Notes on a two-helix minibinder against a GNAT acetyltransferase

The residue that stands out at this site is a phenylalanine on a strand of the target, with a second phenylalanine and a proline close by. Together they make a greasy patch, and around it lie lysines, polar side chains and loop backbone. So a binder here has to satisfy two kinds of surface at once. The target is a GNAT family acetyltransferase from Ligilactobacillus pobuzihii, an enzyme family that moves acetyl groups from acetyl-CoA onto other molecules. The structures and the binding outcomes below are all computed from modelled complexes of target and binder, not measured.

Target sequence: MLKIKPVTLNQLAQLQEISRQTFLDTFGSDNTSTNMQAYLNEAYSAKKLTNELKDPNSFFFFACFDKTILGYLKLNVNNAQTEKMPQNALEIERIYVKKEYKHQRIGTKLFQKALDLAKSQQKNTLWLGVWENNPVALKFYSKLGFEQIGDHIFQLGDDPQRDLIMQKRLGSNKIN

Starting binder, 70 residues: MSEREILLEYIRELMKNALKEFIEIIEEMKKTDDPEKAKELAKKLKNAVRAFTTKAKFRIEVLEELIEEE

Predicted starting complex, target first:
Amino acid sequence: MLKIKPVTLNQLAQLQEISRQTFLDTFGSDNTSTNMQAYLNEAYSAKKLTNELKDPNSFFFFACFDKTILGYLKLNVNNAQTEKMPQNALEIERIYVKKEYKHQRIGTKLFQKALDLAKSQQKNTLWLGVWENNPVALKFYSKLGFEQIGDHIFQLGDDPQRDLIMQKRLGSNKIN
Amino acid sequence: MSEREILLEYIRELMKNALKEFIEIIEEMKKTDDPEKAKELAKKLKNAVRAFTTKAKFRIEVLEELIEEE
């Protein structure tokens, strides 16, 4: 049975591996090996992921079938959000399903976990960044009611990349 | 370290980081005479407590499962 489970500190290695795989799957064909390794070594170091796991305002989850990790989710609230956003927002920083498991509605289950956490945290807005050259993700979030409200440039080594900042307001009074 | 010991230390570290955040917000509240700033800080404290409680509960549930397997 597919379960969405919280990530614990003893799973640091598995978290590091899927985080690196997700990044490579998304950006690897468009960037040099040097830029990729520099980013991976900084963004997904054991030290950085450990600090994020220990941040009370960041939440990591695995999508699991038995012992197999099929995808993962990183959610941030409050001061853990990666952009300047109101305190009533929740960020979906990472939502990823391994390529071989994509046609099994795992992404939908991870998104439902984000909605459940937003409710428990009394947040009325979801937001995320989507790489501008990821049309599948853009279509997915558009169907879920996200709208672009801005963008952000991030550096992949010496290669600037553009994310679209997208927001979904949750229904009024659902949080109350 | 055993799996249980690692998880207990992780929970302890979460509590330590959360308490540091709560205390920092309280100290900021003690320094302000501006009622609008005080309201903002109270909201931040409430949000921080809510996030910690939820994250800690998830880890306690994992701990319960681990104990049942031993």

The greasy patch is the target's F59, F61 and P6. In the starting template, F58 on the binder's helix 2 sits against all three. Helix 1 runs along the target's K54 and P56, while K55 on helix 2 hydrogen-bonds to the backbone of the target's L53, D55 and S58.

The first design carries E13Y+F58Y. E13, on helix 1, lies against the target's K54, and F58 is the residue on the greasy patch. Honestly, this mutant looks like a big step backward in the predictions, and the template stays. Neither new tyrosine gets a reliable modelled placement, so there are no new contacts to read. One possible reason is that F58Y brings a polar hydroxyl into a greasy spot, but the two mutations aren't separated.

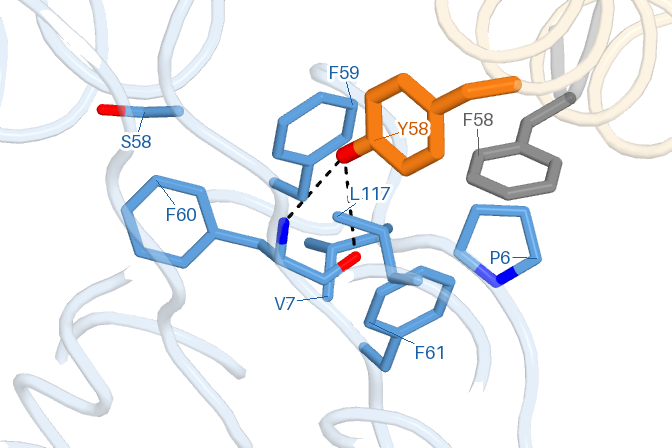
F58Y on the binder, near P6, F59 and F61 of the target, with the old side chain in gray, the new one in orange and the target's residues in blue. In every panel, a dashed line is a polar contact in that particular model; the text counts only contacts that most of the models share.

Next, from the same template, comes A18I+R50L+F58N. A18 touches the target's P56, R50 lies along Q121 and Q122 and hydrogen-bonds to Q122, and F58 is as before. The triple mutant is predicted to bind the target far less avidly than the template, which is kept. I18 still reaches P56. L50 still covers both glutamines but loses the side-chain hydrogen bond to Q122. N58 keeps only P6 and gives up both phenylalanines, probably because asparagine is too small and polar for that patch. The design can't say how much each mutation costs.

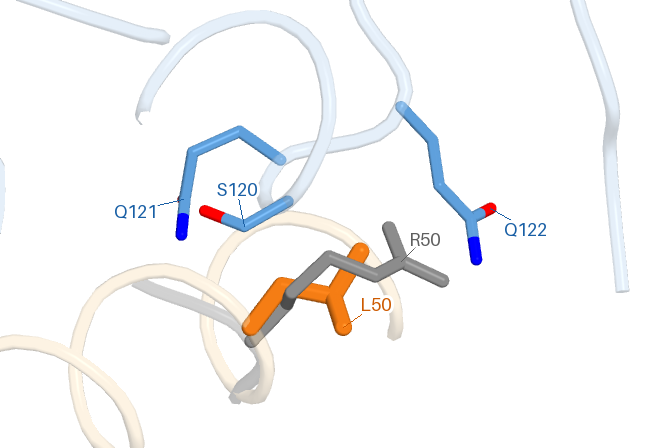
R50L on the binder, beside S120, Q121 and Q122 of the target.

The third design is Y10F+V62E+E69R. Y10 sits among the target's T8, L9, L53 and K54 and hydrogen-bonds to the backbone of L53. V62 touches T8, and E69 has no steady contact. Applied to this binder, the three mutations yield a tighter binder by prediction, and this becomes the new template. F10 loses the hydrogen bond and the T8 contact but stays on L9, L53 and K54. E62 still touches T8 and now hydrogen-bonds to the backbone of L9, while R69 only grazes N10. The polar reach of E62 may be what helps, though the mutations come as a set.

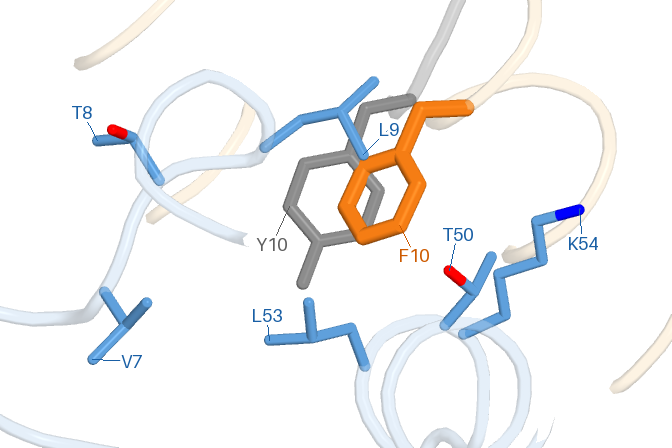
Y10F on the binder, near T8, L9, L53 and K54 of the target.

On that template, try E3D+E21A+T54I. E3 hydrogen-bonds to the target's N10, E21 to N57 and N79, and T54 touches F59 and hydrogen-bonds to Q121. In this variant the bond with the target is predicted to be weaker than in the template, so it isn't carried forward. D3 and A21 have no steady contacts. I54 touches F59, S120 and Q121 but can't hydrogen-bond through its side chain. Lost polar contacts are a reasonable suspect, with no way to say which one matters most.

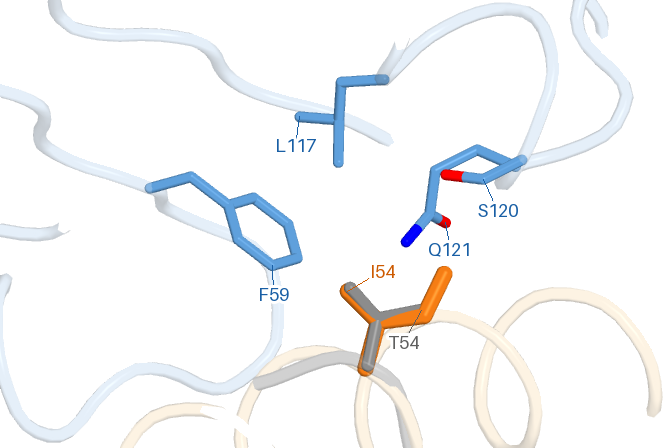
T54I on the binder, near F59, S120 and Q121 of the target.

Now L14Y+E62A. L14 nestles against the target's K54 and P56, and E62 has its T8 contact and its hydrogen bond to the L9 backbone. Entry for this variant: a badly impaired binder, as modelled, and the template stands. Y14 keeps P56 but loses K54, and A62 has only a faint touch on T8. Alanine has no polar group to replace the glutamate's hydrogen bond, which may account for part of the drop. The bulkier tyrosine could account for the rest.

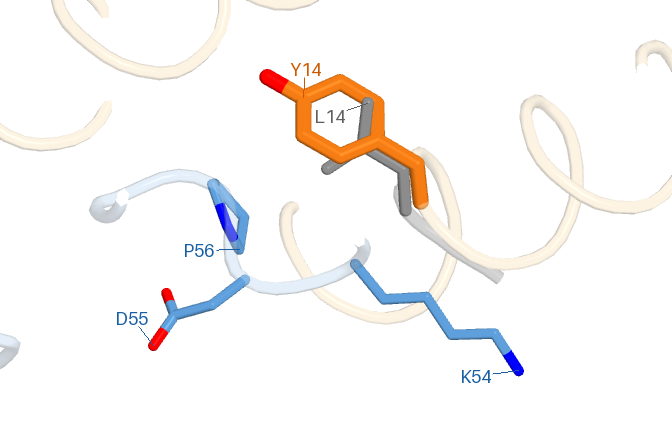
L14Y on the binder, near K54 and P56 of the target.

The same position comes up again in F52N+E62M. F52 makes only marginal contact with the target's P56, and E62 is as described above. The double mutant is predicted to bind far less avidly than the template, which remains in place. N52 has the same marginal contact as before. M62 still covers T8, but the hydrogen bond to L9 is gone, as expected when an uncharged, greasy side chain replaces glutamate. That makes E62M the likelier culprit, though not a proven one.

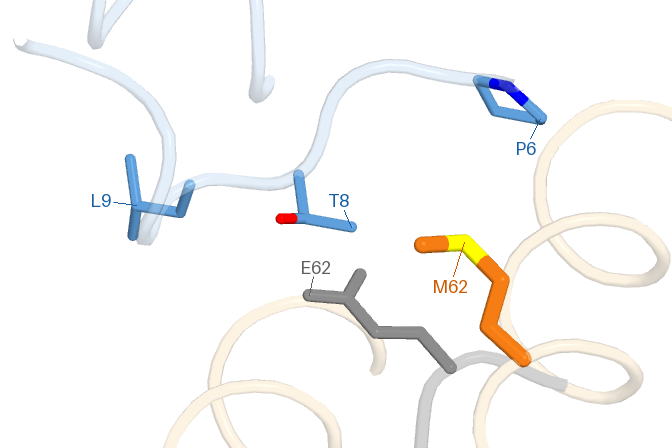
E62M on the binder, near P6, T8 and L9 of the target.

Then N47L+A51Y, both on helix 2. Through their own backbones, N47 hydrogen-bonds to the target's N78 and A51 to Q121. Honestly, this one looks like a large step backward by prediction, and the template is unchanged. Neither new side chain can be placed with any confidence. Tyrosine is far bigger than alanine, so crowding at position 51 is a fair guess, but the contacts can't confirm it.

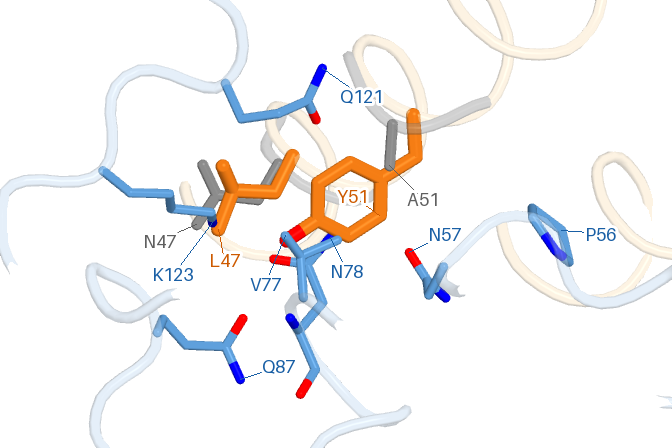
N47L and A51Y on the binder, laid onto the earlier design's pose, near N57, N78, Q87 and Q121 of the target.

The next design combines F10Y+T54N+K55F. F10 covers the target's L9, L53 and K54, and T54 has F59 and Q121. K55 hydrogen-bonds to the backbone of E52, L53, D55 and S58 while lying against D55, P56 and F59. These mutations yield a much looser binder in the model, so the template holds. Y10 regains T8 and the hydrogen bond to the L53 backbone. N54 hydrogen-bonds to S120 and Q121. F55 keeps P56 and F59 but loses every one of the lysine's hydrogen bonds, which phenylalanine can't make. That is the most visible loss, though three mutations share the result.

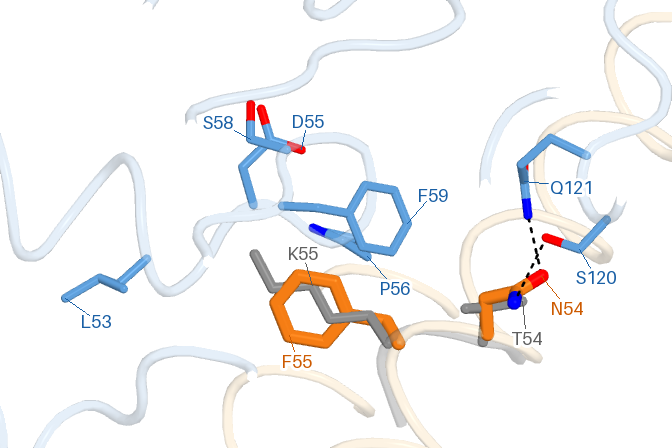
T54N and K55F on the binder, near L53, D55, P56, S58, F59 and Q121 of the target.

K44Q+R59Q also falls on helix 2. K44 has slight contact with the target's Q87, and R59 hydrogen-bonds to the backbone of V7. In this variant the bond with the target is predicted to be stronger than in the template, and it becomes the new template. Q44 now sits firmly against Q87, and Q59 keeps the hydrogen bond to V7. On helix 1, I6 regains N10, while L7 and F10 both reach T8. K55 loses its E52 hydrogen bond and E62 its L9 one, so the contacts don't fully explain the gain.

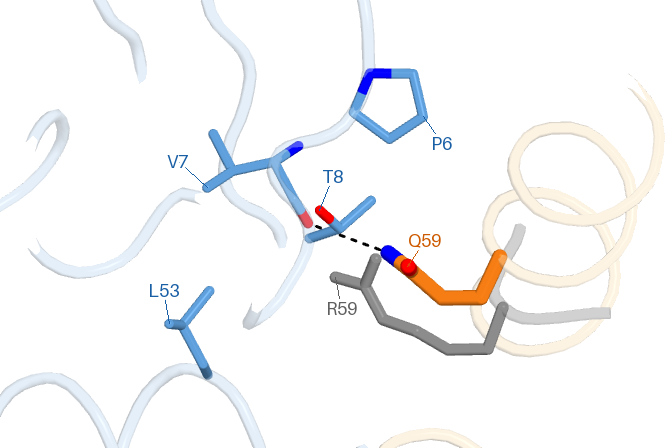
R59Q on the binder, near P6, V7, T8 and L53 of the target.

From this template, L14I+V49I. L14 touches the target's K54 and P56, and V49 has no steady contact. Entry for this variant: an equivalent binder, as predicted, and the template stays. I14 holds the same two residues and I49 still touches nothing, as you might expect from swaps between similar greasy side chains.

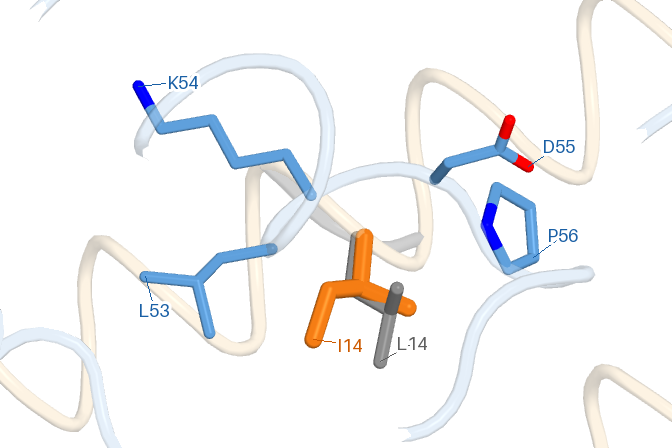
L14I on the binder, near K54 and P56 of the target.

F10L+E13Q is next. F10 covers the target's T8, L9, L53 and K54, and E13 lies on K54. The pair is likely to bind about as well as the template, on these predictions, and isn't adopted. L10 gives up L53 but keeps the other three, and Q13 stays on K54. The position seems to accept a greasy side chain without a ring, and the negative charge at 13 doesn't look essential.

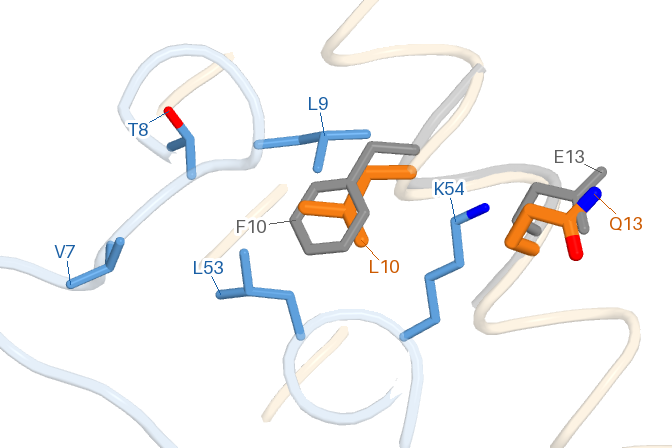
F10L and E13Q on the binder, near T8, L9, L53 and K54 of the target.

The next design is F10Y+R12K+F58L. R12 has no steady contact, F10 is as above, and F58 now touches the target's L117 as well as P6, F59 and F61. Applied together, they yield a binder predicted to be equivalent to the template, which stays. Y10 adds a hydrogen bond to the L53 backbone. L58 keeps P6 and F61 but not F59 or L117, so a smaller greasy side chain seems tolerable there.

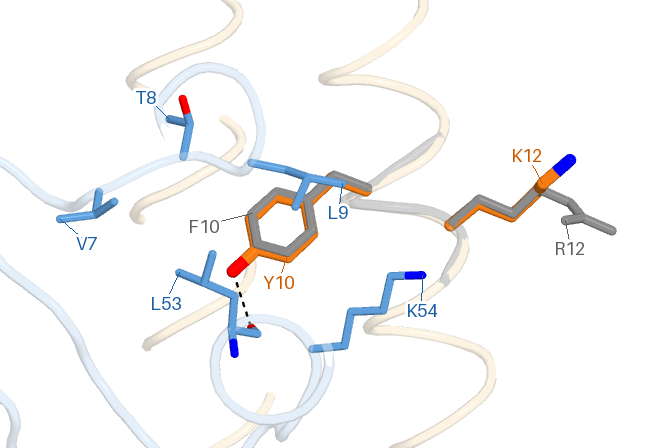
F10Y and R12K on the binder, near T8, L9, L53 and K54 of the target.

F10Y returns with N47V. N47 hydrogen-bonds to the target's N78 through its backbone, and also to Q87. Honestly, the double mutant looks like a wash in the predictions, and the template is kept. Y10 again gains the L53 hydrogen bond. V47 loses the one to Q87 but keeps the backbone one to N78, which doesn't depend on the side chain.

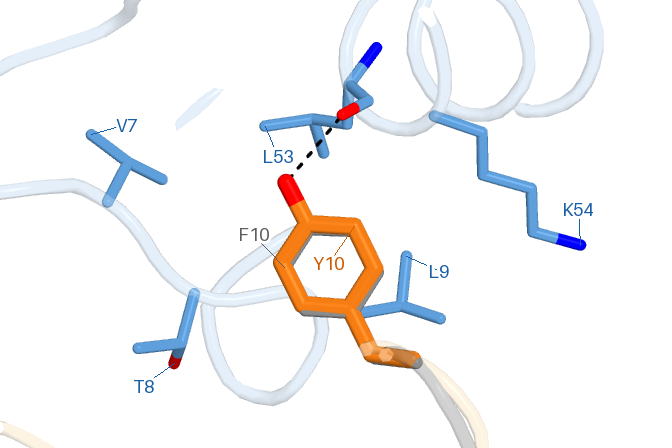
F10Y on the binder, near T8, L9, L53 and K54 of the target.

Three helix 1 mutations follow, E3I+I6V+L14I. E3 makes a backbone hydrogen bond to the target's N10, I6 touches L9 and N10, and L14 is on K54 and P56. The predicted bond with the target is as strong as in the template, so nothing changes hands. I3 trades the hydrogen bond for direct contact with N10, and V6 and I14 keep their partners. These are mostly like-for-like greasy swaps.

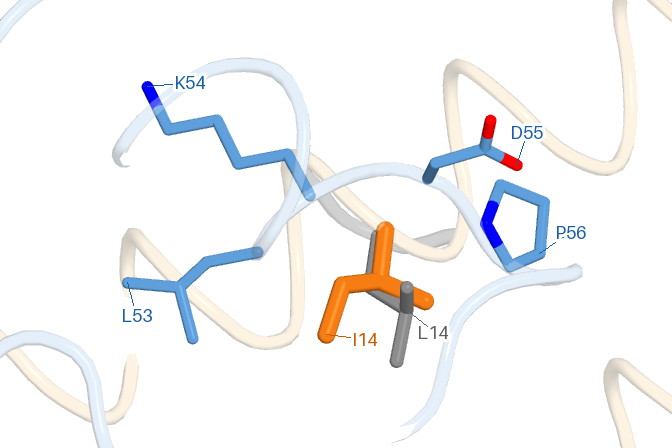
L14I on the binder, near K54 and P56 of the target.

Now L7K+F52T. L7 touches the target's T8, and F52 only brushes P56. Entry for this variant: an equivalent binder by prediction, with the template retained. K7 hydrogen-bonds to T8 and N10, so a polar side chain suits this edge too, while T52 brushes P56 just as F52 did.

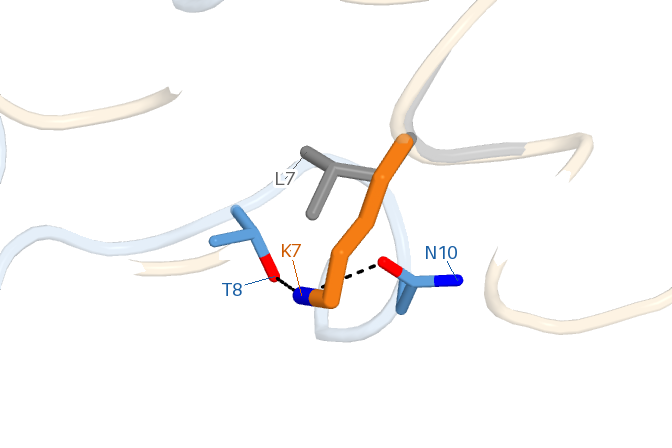
L7K on the binder, near T8 and N10 of the target.

Finally, I25L+E40D+R69K. I25 and R69 have no steady contact, and E40 has only a light one with the target's Q87. This triple mutant is predicted to bind about as well as the template, and isn't carried forward. D40 loses that light contact, and L25 and K69 touch nothing. Conservative changes away from the interface would be expected to do little.

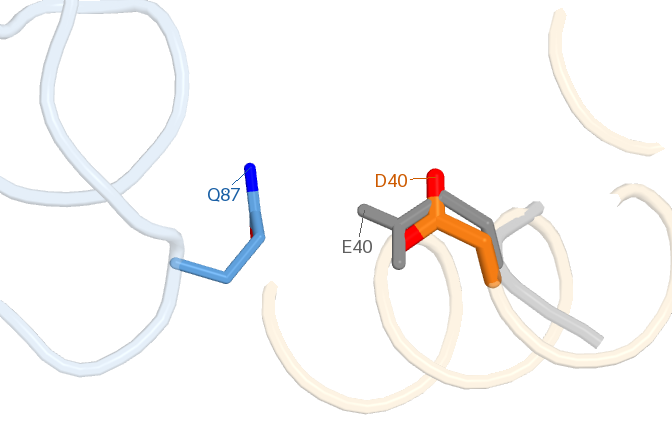
E40D on the binder, near Q87 of the target.

So the best design is the one with K44Q+R59Q added to Y10F+V62E+E69R, and it is predicted to be far better than the start. In its model, E62 and E65 both form salt bridges with the target's K5.

Final binder: MSEREILLEFIRELMKNALKEFIEIIEEMKKTDDPEKAKELAKQLKNAVRAFTTKAKFQIEELEELIERE

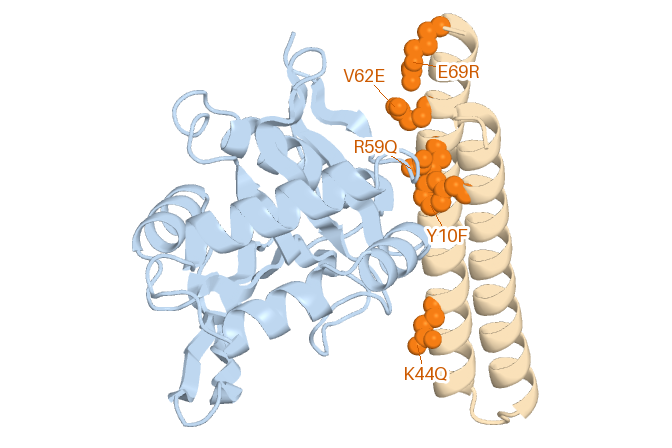
The whole final complex, with the target in pale blue, the binder in pale orange and the side chains that differ from the start as orange spheres.

What does this target want from a binder? The predictions favor a greasy side chain at 58 to cover P6 and F61, and F59 too if it's phenylalanine. Leucine is tolerated, while the designs with tyrosine or asparagine there do badly, always alongside other mutations. Position 14 wants a medium greasy residue against K54 and P56. Leucine and isoleucine look interchangeable, and tyrosine is a risk.

Keep K55, whose side chain hydrogen-bonds to the target's loop backbone. Keep E62 as well, near T8 and K5. Every design that replaces it falls well behind, though never as a lone mutation. Keep A51 small, and be wary of changing T54 or E21, since the designs that do so lose ground. Glutamine does well at 44 and 59, but only as a pair.

Position 10 is forgiving: phenylalanine, tyrosine and leucine all appear in designs that hold level, so Y10F shouldn't get the credit for the first gain. Positions 3, 6, 7, 13, 47 and 52 also accept some changes. The main things to avoid are polar side chains on the phenylalanine patch, greasy ones where K55 or E62 does its hydrogen bonding, and bulk at 51.